Interviewer: What is the target?

Designer: FliS, a flagellar secretion chaperone from a Clostridiales bacterium. The binder is a nanobody, and every structure and binding outcome here is a computed prediction, with no assay behind it.

Interviewer: The target sequence is: MNAQYQRYQKQSVNALTSGEQLVLLFEQACVNISKSINFIEKNDIFGAHNSIIKTENIFYYLIDNLDLTYPISANLFSLYNFITDRLVQANIKKDAKILYEVQKLTCELRDTWKEAEYLSRNGASK

The starting nanobody, numbered sequentially and not by an antibody scheme, is: EVQLLESGGGLVQAGDSLRLSCAASGRTFRLKAMGWFRQAPGKEREFVAAILWSGGSTYYADSVKGRFTISRDNAKNTVYLQMNSLKPEDTAIYYCAAGTQSNSRYVRLDVAYYYWGQGTQVTVSS

The two are predicted to dock like this:
Amino acid sequence: MNAQYQRYQKQSVNALTSGEQLVLLFEQACVNISKSINFIEKNDIFGAHNSIIKTENIFYYLIDNLDLTYPISANLFSLYNFITDRLVQANIKKDAKILYEVQKLTCELRDTWKEAEYLSRNGASK
Amino acid sequence: EVQLLESGGGLVQAGDSLRLSCAASGRTFRLKAMGWFRQAPGKEREFVAAILWSGGSTYYADSVKGRFTISRDNAKNTVYLQMNSLKPEDTAIYYCAAGTQSNSRYVRLDVAYYYWGQGTQVTVSS
């Protein structure tokens, strides 16, 4: 799995986001999800809405910037769209259980891309 | 969540015309492209036509150029496929698809379309 992500990062001429920028976007998404959960626990509906929308916008950007000519991108495209649909439902229902589900997926994505970025920078002598 | 509803299929004679409609409902603000794919018995699903939401650019499979026209009604979130000079080889289930990716490089790829209709049968007899 990490080898496919690493290959995508190095070979795609149509990806608009560098590996470092990608990790930062996922990190920000994880932070925004955590904030939204906290806002829901405090009954801060406006804060929850704004944090969820910021998370959605990160995933909309990721969707728009995928290079769909790589096989791994089909899975990522499907996963990112699933996440945005779940975020919309979480926002409508103010449902922290959905946000925990999304948090797990988003943090796994962050970790996967972070490892791929690390391996790209520290791979064998090129 | 987006739902797609196709209509307008049926049984016609070679040389006839049909117009397919596809209405998108739900959270349609994310849609960047809509298109039509078709699948004949025993064959793989293939691209037919697509239209980008921004700018209205249209794309066609070579086998339908000059005979089929895709158009849209933005106010109704509806796309149409006008099929003229129908041939027996146009017989297929026609699927409406909607995508959240606007890059014209991917517009012909079924992976770029996250939302799919149930399909409508078009049968062209000799």

Where is the site?

Designer: It covers a helical surface of the target, including Y60, I63, D64, A74, S78, N81, D85 and V88, and a loop bearing L68 and T69. The nanobody meets it with CDR1 and CDR3.

Interviewer: What happens with Y106F and Y114N in the nanobody's CDR3?

Designer: Computed binding goes down. Y106 originally hydrogen-bonds to target D67 and rests against D67, L68 and T69, while Y114 lies on target S78 and N81. The variant loses a hydroxyl at one position and a ring at the other. It has no reliable pose, so its new contacts are unknown.

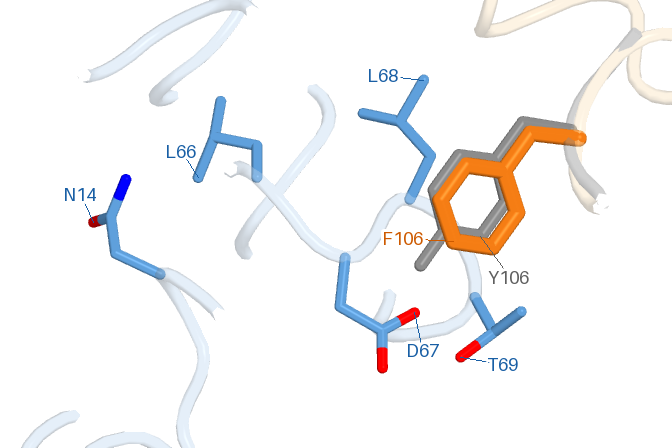
Y106F beside target D67, L68 and T69, with the old side chain gray, the new one orange and target residues blue. These views use one predicted model apiece and draw its polar contacts as dashes; the text counts only contacts that most of the models share.

Interviewer: And Q101M with Y106S?

Designer: That pair is predicted to bind worse. In CDR3, Q101 hydrogen-bonds to the backbone of target I63 and touches L68 and F77. Methionine lacks its amide, and serine is much smaller than Y106. Either loss could matter, but no dependable pose emerges.

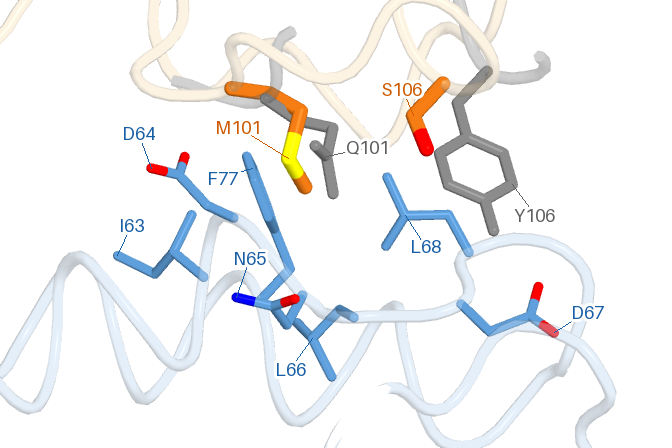
Q101M and Y106S near target I63, D67, L68 and F77.

Interviewer: What about L31I in CDR1 and R108P in CDR3?

Designer: They are predicted to be harmless, though no improvement. Neither position holds a steady target contact before or after. Binder R27 gains a hydrogen bond to target Y60, without evident benefit.

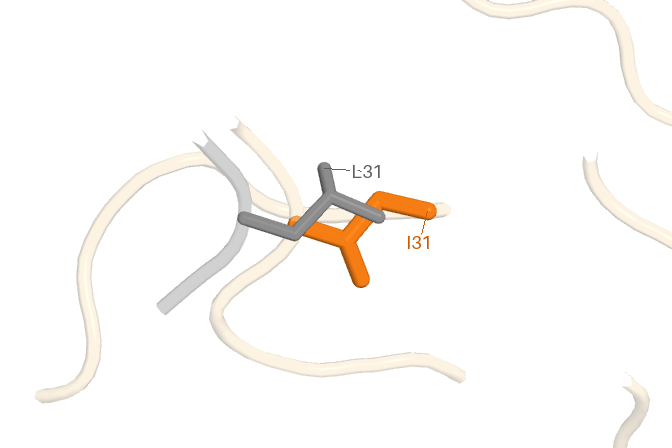
L31I, with no target residue close enough to draw.

Interviewer: How do T100L and Y106L fare?

Designer: The modelled interaction gets weaker. T100, in CDR3, hydrogen-bonds to target N81, as Y106 does to D67. Leucine side chains can make neither bond, a plausible cause, though the pose is too uncertain to confirm it.

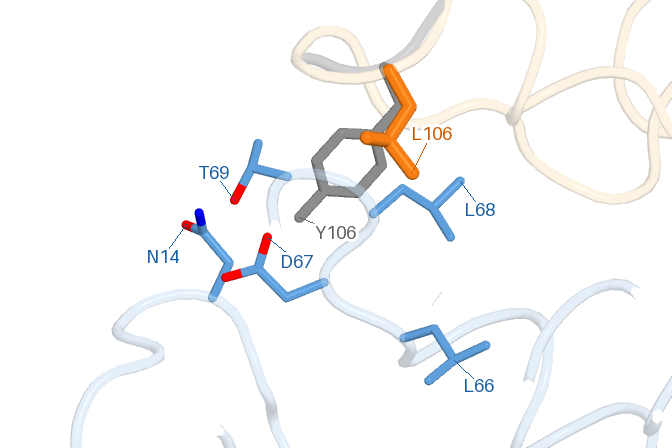
Y106L, laid onto the earlier pose, beside target D67, L68 and T69.

Interviewer: What does A112D do?

Designer: It is predicted to weaken binding, and leaves no convincing pose. This CDR3 alanine only grazes target L68 and F77. I infer that a carboxylate is unwelcome beside those hydrophobic side chains.

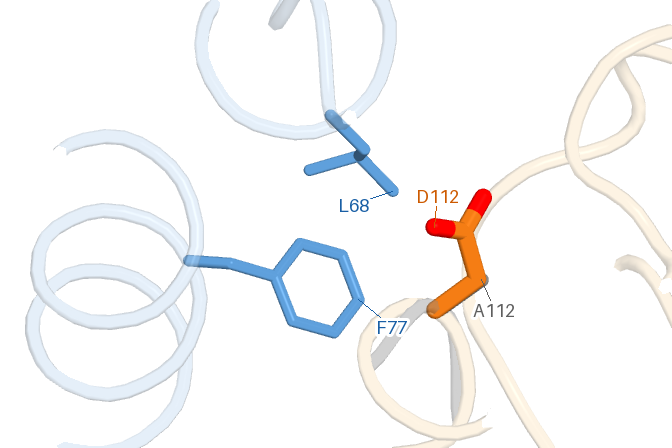
A112D, laid onto the earlier pose, near target L68 and F77.

Interviewer: And S102D, also in CDR3?

Designer: Computed binding drops, with the placement again uncertain. S102 has no steady target contact, so no lost bond explains this. Target D64 is nearby, however, and might repel another acid.

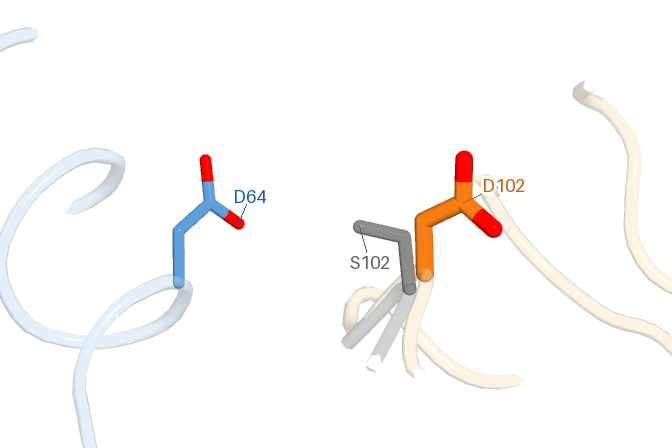
S102D near target D64.

Interviewer: What about K32Y in CDR1 with S102E?

Designer: The pair is predicted to be harmful. Neither original residue steadily contacts the target, and the variant has no trustworthy pose. Repulsion from target D64 would fit both acids tried at 102, but losing the lysine may also contribute.

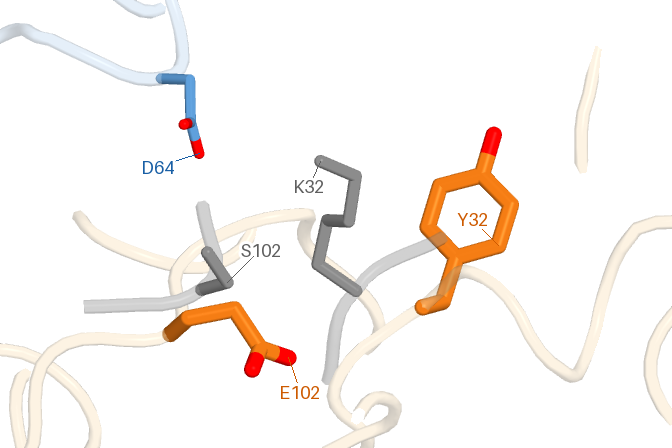
K32Y and S102E, laid onto the earlier pose, with target D64.

Interviewer: Suppose two arginines become leucines, R27L and R105L?

Designer: Computed binding stays about level, so the starting nanobody remains the working design. In CDR1, L27 rests on target V88 as the arginine does. In CDR3, L105 gives up the hydrogen bond and packing with target N14, and binder Q101 loses touch with target F77. Those contacts seem dispensable here.

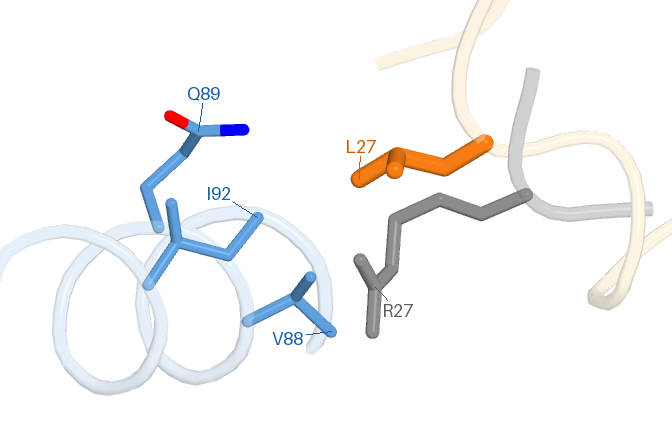
R27L near target V88, Q89 and I92.

Interviewer: And R27Y?

Designer: It is predicted to bind better, and becomes the working design. Both side chains lie against target V88, so the contacts alone don't explain the gain. A broad aromatic ring may cover that hydrophobic spot better than arginine or leucine.

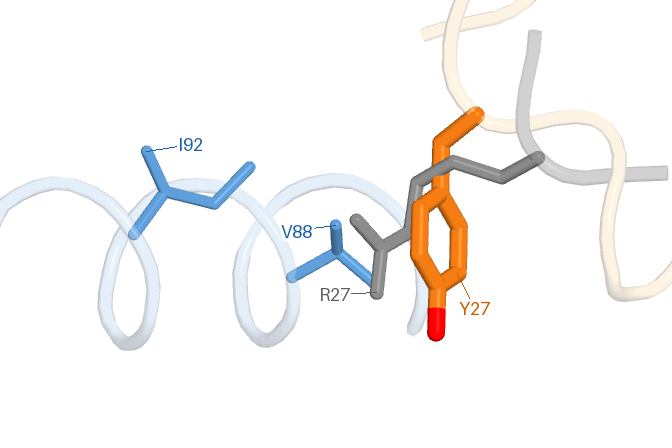
R27Y near target V88 and I92.

Interviewer: What comes of Y114H and Y115L in CDR3?

Designer: Computed binding falls sharply. In the working design, Y114 lies on target S78 and N81 and hydrogen-bonds to the backbone of F82, while Y115 both touches and hydrogen-bonds to target D85. Histidine is shorter and leucine has no polar group, so both anchors may suffer. With no credible pose and two changes, I can't divide the blame.

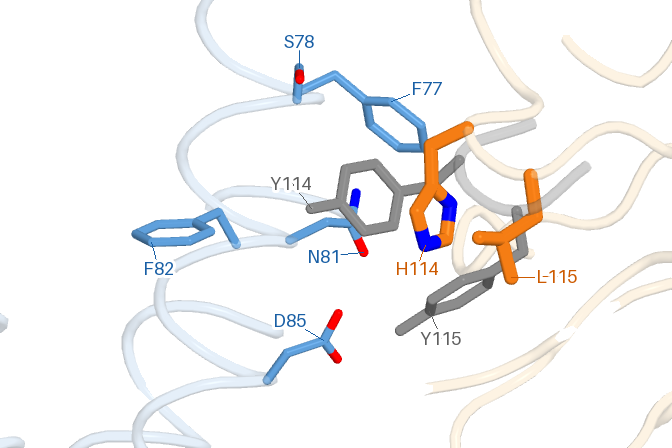
Y114H and Y115L near target S78, N81, F82 and D85.

Interviewer: How about L31T and A33V in CDR1?

Designer: The modelled interaction gets much stronger, and both changes join the working design. Neither position steadily touches the target, before or after. The one new contact, a hydrogen bond from the backbone of binder E1 to target D85, hardly explains so much. These beta-branched residues might favor a useful loop shape, but that is conjecture.

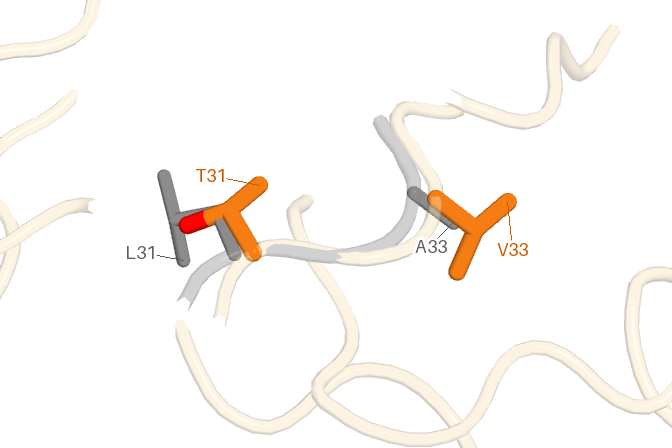
L31T and A33V, with no target residue close enough to draw.

Interviewer: And Y106T with D110E, both in CDR3?

Designer: Together they are predicted to strengthen binding, and both are carried forward. Y106 hydrogen-bonds to target N14 and D67 and spreads over D67, L68 and T69, whereas threonine touches only L68. Binder Q101 trades packing on target D64 for L68. Position 110 has no steady contact either way. A compact residue may let CDR3 settle differently, though the earlier pair containing serine warns against crediting small size alone.

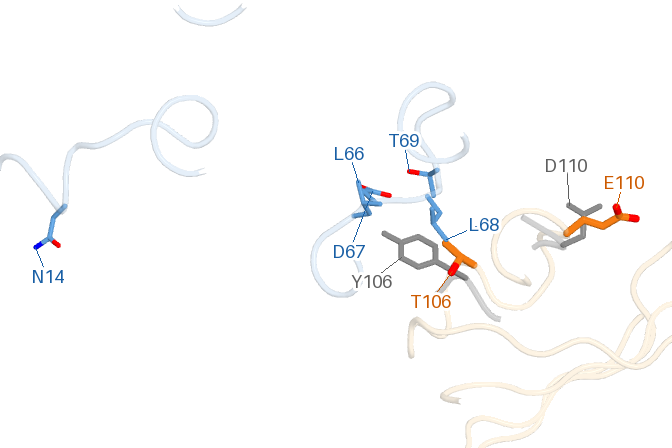
Y106T and D110E, with target N14, D67, L68 and T69.

Interviewer: What if Y27R and T106Y restore the original residues there?

Designer: That variant is predicted to bind far worse. R27 keeps target V88 and adds salt bridges to E56 and D85 and a hydrogen bond to Y60. Y106 regains its bond to target D67 and its wider packing. Yet binder R30 loses its salt bridge to target D64, which may matter more than the additions.

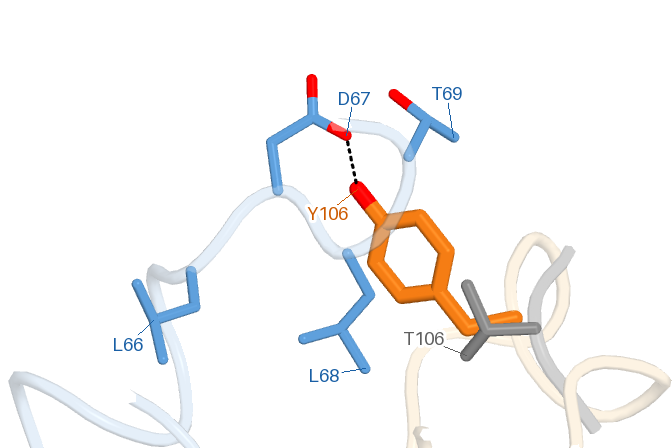
T106Y beside target D67, L68 and T69.

Interviewer: And Y27R with T106F?

Designer: Computed binding again goes down steeply. R27 stays on target V88 and pairs with E56, while F106 covers D67, L68 and T69. Binder Q101 stops packing on target L68, and binder R30 leaves target D64 for N81, T84 and D85. Both variants lose the D64 salt bridge, but both contain Y27R, so the ring at 106 can't be singled out.

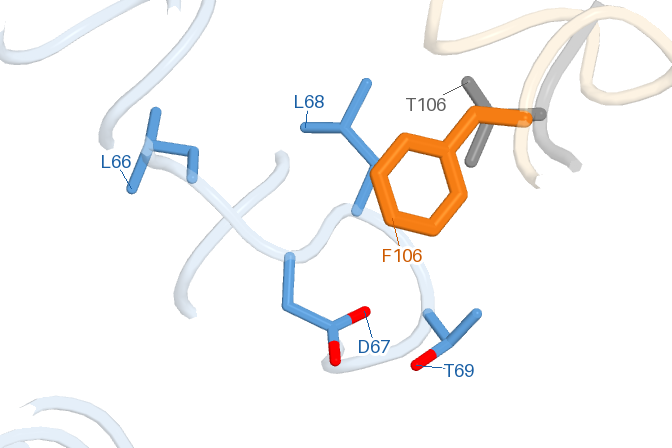
T106F beside target D67, L68 and T69.

Interviewer: What about V111Y and Y114N in CDR3?

Designer: The modelled interaction is essentially unchanged, so neither is kept. V111 touches target A74; tyrosine also reaches L68 and P71 and hydrogen-bonds to the L68 backbone. N114 keeps target N81 and picks up F77, but loses S78 and the bond to F82. A gain may offset a loss, or both changes may be neutral.

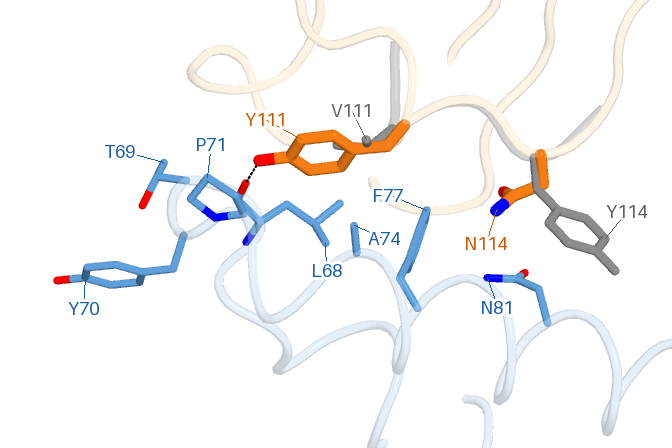
V111Y and Y114N near target L68, P71, A74, F77 and N81.

Interviewer: Which design comes out best?

Designer: The one carrying R27Y, L31T, A33V, Y106T and D110E. It is predicted to bind far better than the start, with a confidently modelled interface. Its sequence is: EVQLLESGGGLVQAGDSLRLSCAASGYTFRTKVMGWFRQAPGKEREFVAAILWSGGSTYYADSVKGRFTISRDNAKNTVYLQMNSLKPEDTAIYYCAAGTQSNSRTVRLEVAYYYWGQGTQVTVSS

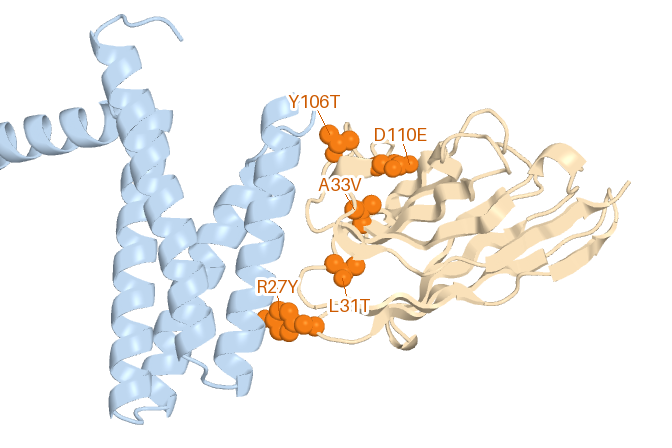
The final complex, with the target pale blue, the binder pale orange and side chains that differ from the start as orange spheres.

Interviewer: So what does this target want from a binder?

Designer: In CDR1, the predictions favor tyrosine at 27 against target V88, and an arginine at 30 that lies on target Y60 and pairs with D64. They also favor T31 with V33, and T106 with E110, though only as pairs; of these, only T106 steadily contacts the target, at L68.

Polar side chains carry much of CDR3's modelled interface: T100 bonds to target N81, Q101 to the backbone of I63 and L66, Y114 to the backbone of F82, and Y115 to D85. Valine at 111 suffices against target A74.

The predictions disfavor acids at binder positions 102 and 112, replacing Y114 and Y115 together, and combining arginine at 27 with an aromatic ring at 106. Extra contacts alone do not reliably raise computed binding.